The chemical problem at this site is a helical surface that mixes greasy side chains with charged and polar ones, all of which a binder has to accommodate at once. The target is a plasmid stabilization protein from Bacteroidota, possibly a single domain of it, and the binder is a nanobody. All structures and binding effects here come from computation, and none has been measured at the bench.

Target sequence: MKIKPFSTELSDEAEADFDKSYEFYYQDSPKVADTLFIRINLSFENIKQNPKSFPVAHKDVRKYVVKKFPFVIYYRIVDAVIQVAAIFHTSRNSEIWDERI

Starting nanobody, numbered sequentially rather than by an antibody scheme: QVQLQESGGGLVQPGGSLRLSCAASGRTSGIIVTSWFRQAPGKEREFVATAWVSRDRTFYADSVQGRFTVSRDNAKNTVYLQMNSLKPEDTAVYYCAILIRIRPYIAEIYWGQGTQVTVSS

Predicted starting complex, target first:
Amino acid sequence: MKIKPFSTELSDEAEADFDKSYEFYYQDSPKVADTLFIRINLSFENIKQNPKSFPVAHKDVRKYVVKKFPFVIYYRIVDAVIQVAAIFHTSRNSEIWDERI
Amino acid sequence: QVQLQESGGGLVQPGGSLRLSCAASGRTSGIIVTSWFRQAPGKEREFVATAWVSRDRTFYADSVQGRFTVSRDNAKNTVYLQMNSLKPEDTAVYYCAILIRIRPYIAEIYWGQGTQVTVSS
């Protein structure tokens, strides 16, 4: 890879989302928690490769559906930074994240 | 900068064994996970095995459980994939991936170039 990629930043709320989900799964299945960690980070890489290729969900926020795992990443693009606003299980009401934008 | 050097691929008969190596060099502080993935022609890259550096924990895809073993040498920043009882469906390009933590839940991912494993004739 010769092109300088975007960087990823998580808001405090998105870090909390990730931490809570990781701890929740870890109590019952470390394998699932580890899968979450890996899948989310693979998703960050996929977003950085093609940041504008995923659908806009609200204003300037885009939605990435995590492959083979029931999570969604909400992010925006600011200059060369992917700013992650939320990491939600697909069962959550995505409209509550409007307070974070 | 992190450089990954994969080795150990090749041609082997069904039932045979191969040992893959992935050595990381350069700026290797912060490695938290080394994983193996594979990609057969026309298919998506799929997970094979993972070794956590700080948690002495490994896990495997169902399709390789009991046949493949991952191990690591933290002093050399090297991970190994021992592949036993190989089947034609294990034929793929095998990639190692290293996750280096840059924040508690953000990692940078570095991929190797891949090494071909062919189980046939």

At the start, the nanobody's CDR2 lies by target P30, K31, D34 and I38. Its CDR3 runs from target T8 and L10, past F18 and D19, to N41 and L42, while CDR1 touches target F37 and the framework meets target L42. Every swap is made in the binder, and each variant is compared with the template, the best design up to that point.

I106->L: a better binder is predicted. In CDR3, the isoleucine rests on the target's strand residues T8 and L10, whereas leucine keeps T8 and trades L10 for the helical F44. Binder Y105 also gains contact with target Y22. Moving the branch point away from the backbone probably suits this nonpolar patch between strand and helix. The variant becomes the template.

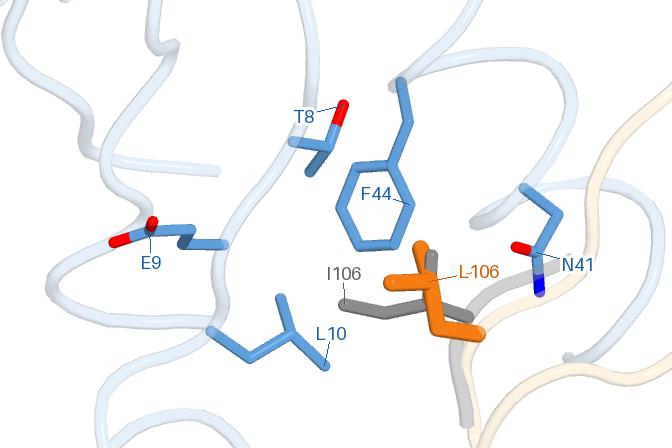
I106->L near target T8, L10 and F44, with the old side chain in gray, the new one in orange and target residues in blue. Throughout, dashed lines are the polar contacts of just the one model drawn; only those that persist from model to model count as bonds in the text.

L99->F, modelled against the target, is strongly favorable. This CDR3 leucine only grazes target F37 and I38, but phenylalanine settles against I38, N41 and L42. The larger, flat side chain appears to fill space along the helix that leucine leaves open. The swap is carried forward.

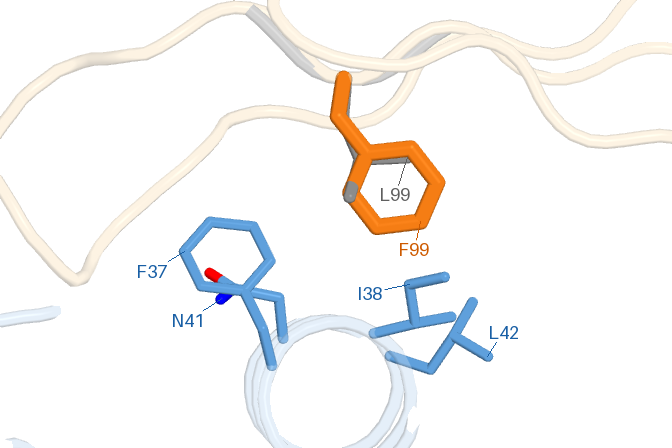
L99->F with target F37, I38, N41 and L42.

F59->I and Y105->I are evaluated together, and the computed call is unfavorable. In CDR2, position 59 keeps target K31 but loses D34. In CDR3, position 105 gives up target D19, Y22 and F37, including the hydrogen bond to D19. It keeps F18 and its backbone hydrogen bond to N41, and now meets L10 and F44. Either lost ring could be responsible, and the template stays.

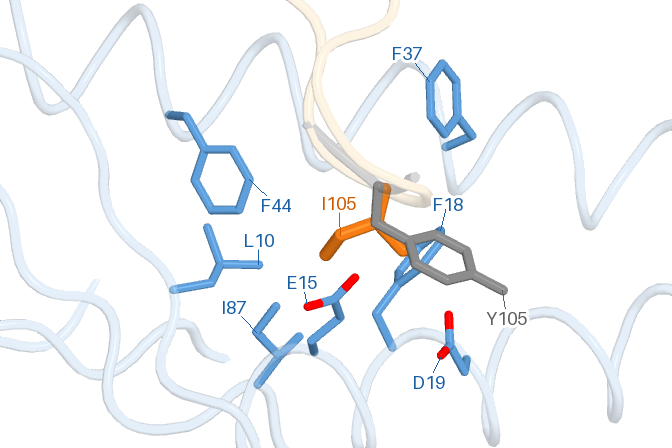
Y105->I with target L10, F18, D19, F37 and F44.

A107->P: a much worse binder, by prediction. The backbone of this CDR3 alanine hydrogen-bonds to target N41, and with proline no reliable complex emerges. Proline has no amide hydrogen and restricts the backbone, so it may break that bond or distort the loop. Alanine stays.

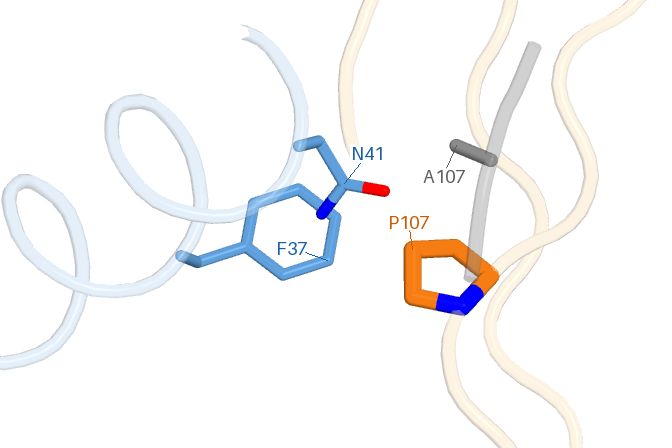
A107->P beside target F37 and N41.

For E108->Y, the predicted effect on the interaction is unfavorable. The CDR3 glutamate has no lasting contact with the target, and tyrosine merely brushes target S7, E45 and K48. The ring finds little to bury itself against, though the contacts do not explain the decline. The swap is dropped.

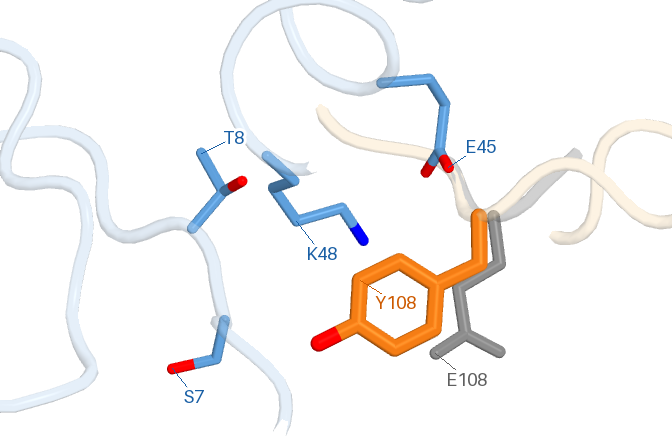
E108->Y near target S7, E45 and K48.

F59->P with F99->I goes through evaluation, and the computed verdict is strongly unfavorable. Proline 59 retains only target K31, losing D34, and isoleucine 99 retains only target I38, losing N41 and L42. New contacts from binder R101 to target F37 and binder A107 to target N41 do not make up the difference. Both positions cover less surface, so the cost cannot be assigned to either. Neither swap is kept.

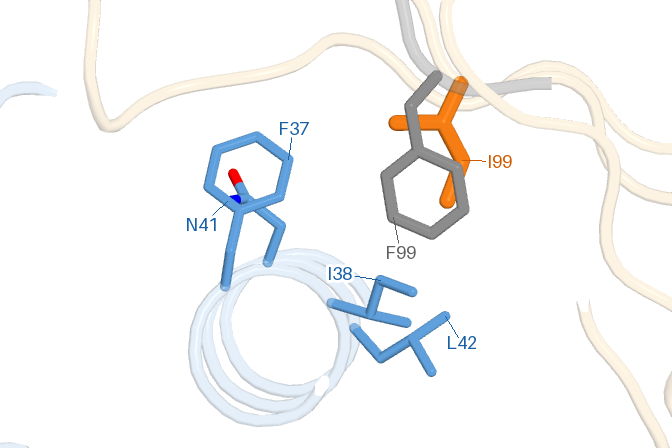
F99->I with target F37, I38, N41 and L42.

W52->M with Y105->W: a better predicted binder. In CDR2, methionine still lies against target D34 but lacks tryptophan's hydrogen bond to it and its contact with target F37. Tryptophan 105 covers target F18, D19, Y22 and F37, as tyrosine does, and keeps the backbone bond to N41 while losing the hydrogen bond to D19. Binder V33 now reaches target F37.

A broader ring may suit this aromatic cluster, but neither swap is isolated. The pair improves the prediction even while giving up hydrogen bonds, and both enter the template.

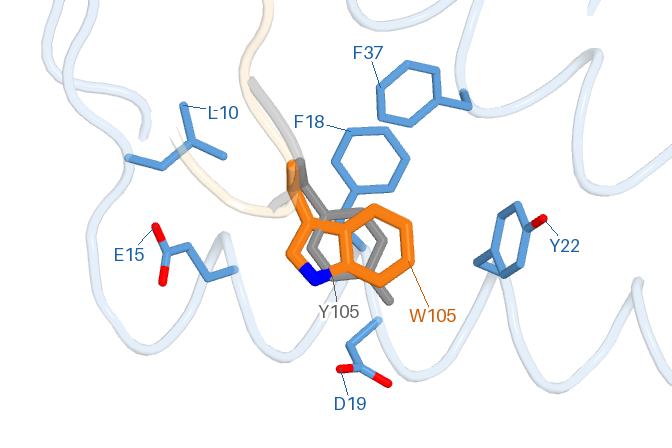
Y105->W with target F18, D19, Y22 and F37.

R57->I is computed to be strongly unfavorable toward the target. The CDR2 arginine lies against target P30 and forms a salt bridge with D34. Isoleucine touches target K31 and D34 but cannot pair with the charge, and the nanobody shifts. Binder F47, M52 and R55 gain contacts with target L42, I38 and D34, respectively, while binder V33, T50 and F59 lose theirs with target F37, I38 and K31. The salt bridge probably helps fix the orientation, and arginine stays.

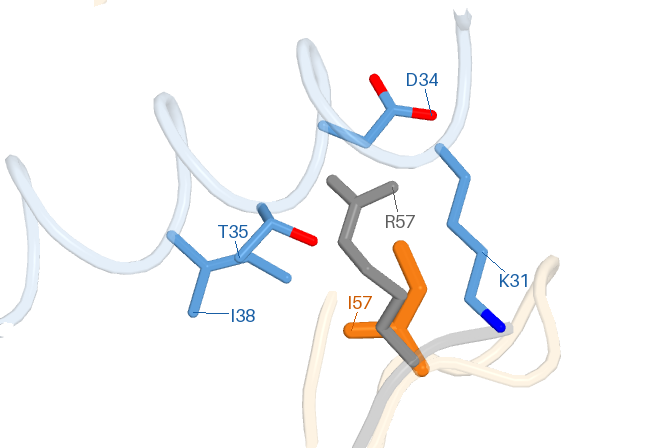
R57->I near target K31, D34, T35 and I38, with the old binder laid onto the new pose.

F59->E is assessed, and the predicted call is unfavorable. In the current template, phenylalanine spans target K31, D34 and I38. Glutamate keeps K31, hydrogen-bonds to target T35 and forms a salt bridge with target R39. Binder R55 also pairs with target D34, while binder V33 loses target F37. Such polar bonds compete with water and apparently do not repay the ring's lost coverage. The template is unchanged.

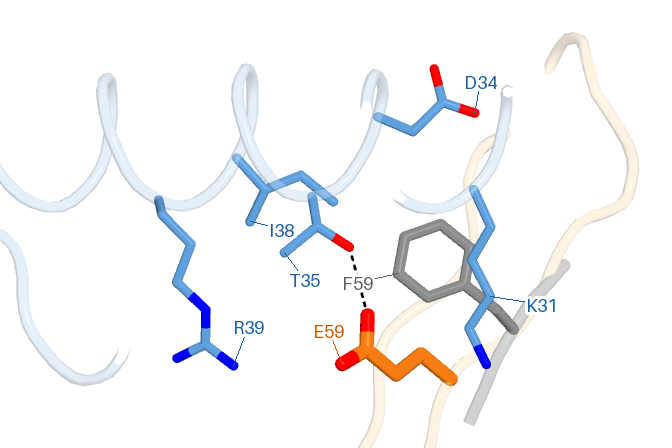
F59->E with target K31, D34, T35, I38 and R39.

R103->T: essentially no change in predicted binding. The CDR3 arginine forms a salt bridge with target E15, which threonine hardly reaches. Hydrogen bonds appear from the backbone of binder Y60 to target K31 and from binder W111 to target E45. The bridge may be worth little, or these gains may offset it. The template keeps arginine.

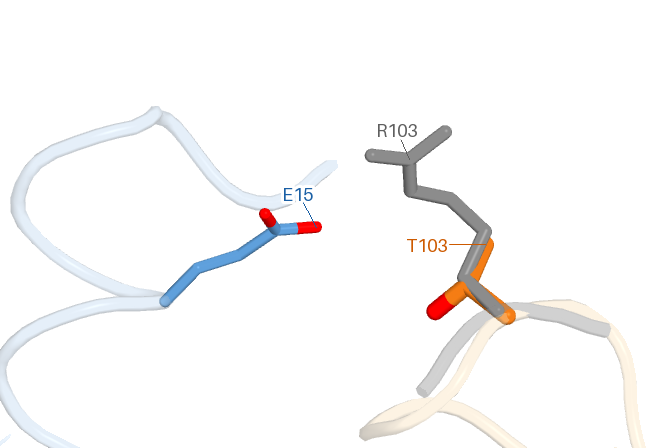
R103->T beside target E15.

T50->S has little modelled effect on the interaction. Removing a methyl group from this CDR2 residue reduces its contact with target I38 to a graze, and binder R57 gains a hydrogen bond to target Y22. The methyl seems a minor contributor, and the swap is not adopted.

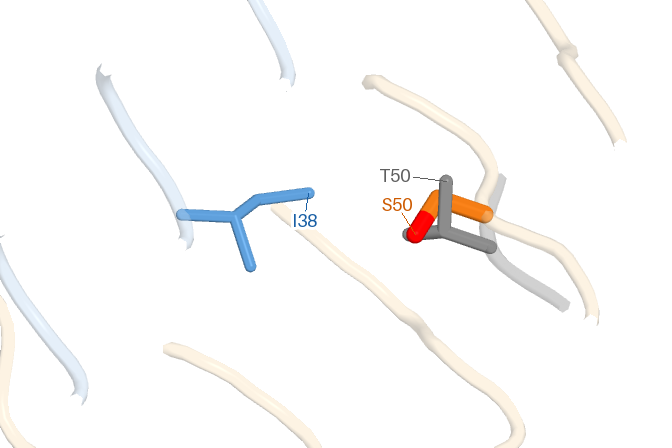
T50->S beside target I38.

A107->T is evaluated, and the computed call is neutral. Threonine preserves the backbone hydrogen bond to target N41, adds another hydrogen bond to it, and lies against both N41 and target F37. Binder V33 loses its contact with that phenylalanine. Taken with the proline result, this suggests that the backbone matters more here than the side chain. Alanine remains.

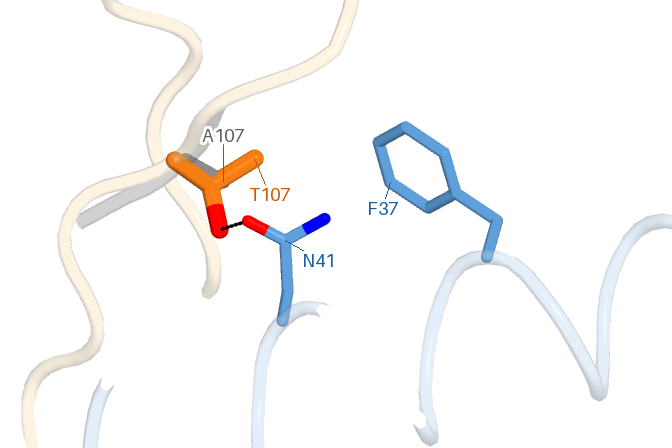
A107->T with target F37 and N41.

I109->H: a far worse binder is expected. This CDR3 isoleucine sits against target N41, L42 and E45, and histidine yields no trustworthy bound arrangement. A polar, planar ring is plausibly a poor substitute for an aliphatic group beside L42, but there are no new contacts to check this against. The swap is discarded.

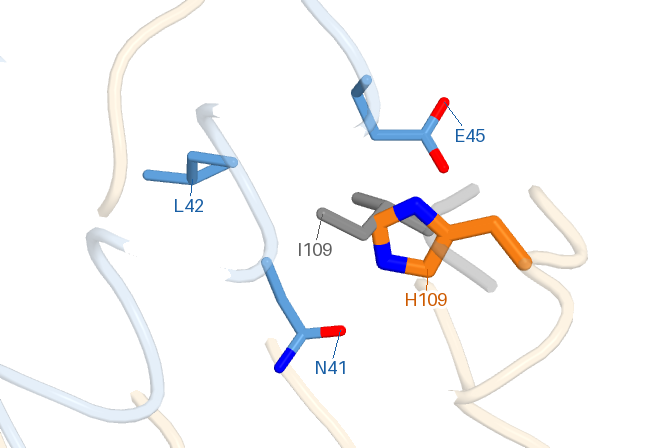
I109->H near target N41, L42 and E45.

I32->V makes no real predicted difference against the target. Both side chains at this CDR1 position rest on target F37, so the shorter branched group seems sufficient. The template retains isoleucine.

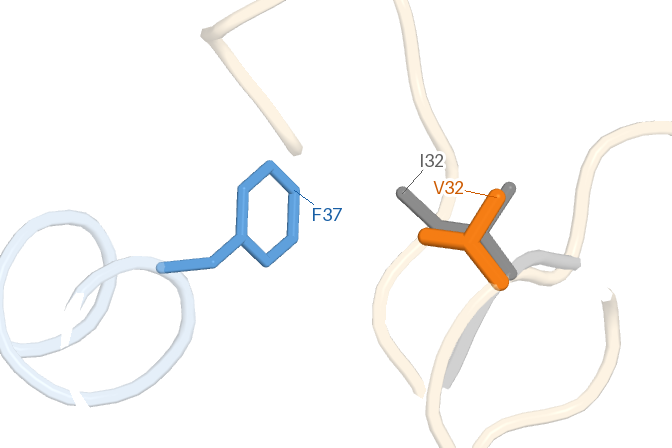
I32->V beside target F37.

F99->L is examined in the current template, and the computed call is strongly unfavorable. Leucine gives up target I38, N41 and L42 and only skims target F37, which binder V33 also stops touching. This reversal mirrors the earlier gain and supports the idea that the ring fills a gap. Phenylalanine stays.

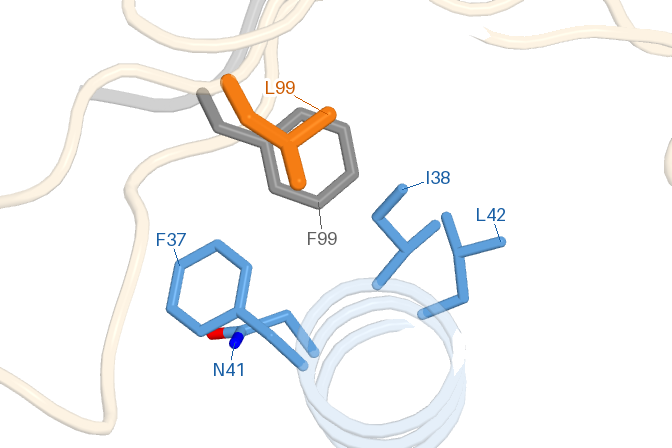
F99->L with target F37, I38, N41 and L42.

R55->G: predicted binding is about the same. Although this CDR2 arginine bonds to target Y22 and D34 in the starting design, in the template it makes only glancing contact with them and with target Y26. Glycine makes no steady contact, so there is apparently little to lose. The swap is not taken up.

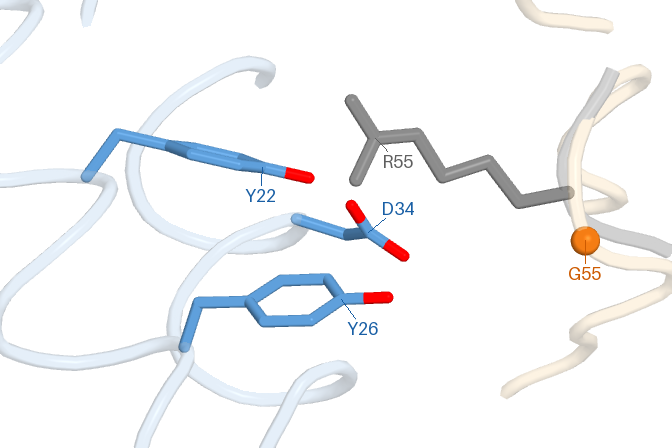
R55->G near target Y22, Y26 and D34.

F99->A is modelled as strongly unfavorable for the interaction. A methyl group replaces the ring that covers target I38, N41 and L42, and no dependable pose results. As with leucine, the likely cause is too little bulk against the helix. The template stands.

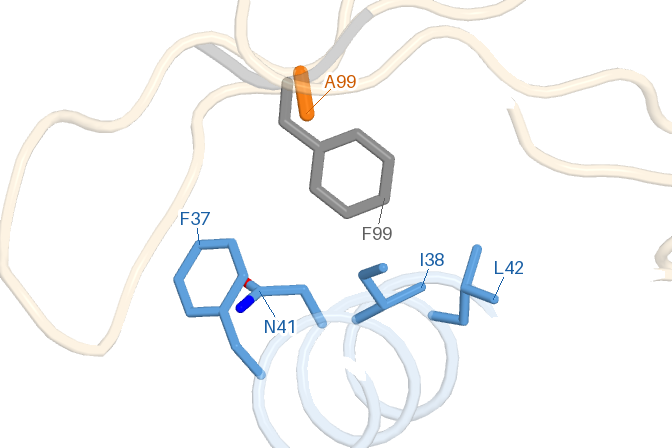
F99->A with target F37, I38, N41 and L42.

F59->Y is evaluated, and the predicted call is neutral. Tyrosine keeps target K31 and D34 and adds a hydrogen bond to D34. It loses target I38, which binder M52 picks up. Keeping the ring seems to preserve the fit, with no net benefit from the hydroxyl, and phenylalanine is retained.

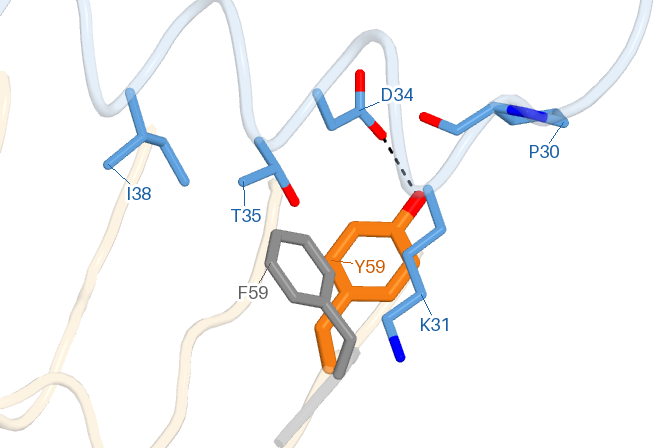
F59->Y with target K31, D34 and I38.

The best design overall carries W52->M, L99->F, Y105->W and I106->L. It is predicted to bind far better than the starting nanobody, and its interface is modelled with confidence.

Final sequence: QVQLQESGGGLVQPGGSLRLSCAASGRTSGIIVTSWFRQAPGKEREFVATAMVSRDRTFYADSVQGRFTVSRDNAKNTVYLQMNSLKPEDTAVYYCAIFIRIRPWLAEIYWGQGTQVTVSS

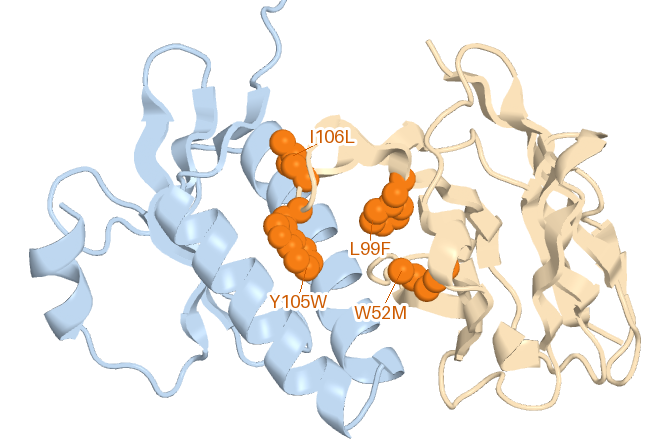
The final complex, with the target in pale blue, the binder in pale orange and the side chains that differ from the start as orange spheres.

For this target, the predictions favor close nonpolar coverage of the helix bearing F37, I38, N41 and L42. The clearest preferences on the binder are phenylalanine at 99, against target I38, N41 and L42, and isoleucine over histidine at neighboring 109. Leucine at 106 suits target T8 and F44. A large aromatic at 105 fits the target's F18, Y22 and F37 cluster, though tryptophan is supported only together with methionine at 52. Phenylalanine or tyrosine serves at 59, over target K31 and D34.

The polar features that the predictions favor are arginine at binder 57, paired with target D34, and a backbone at 107 able to hydrogen-bond to target N41, as with alanine or threonine. Binder positions 32, 50, 55 and 103 tolerate the smaller residues tried. The computed results argue against shrinking 99, removing the charge at 57, or placing proline at 107, histidine at 109, glutamate at 59 or tyrosine at 108. Added hydrogen bonds and salt bridges bring no predicted gain here by themselves.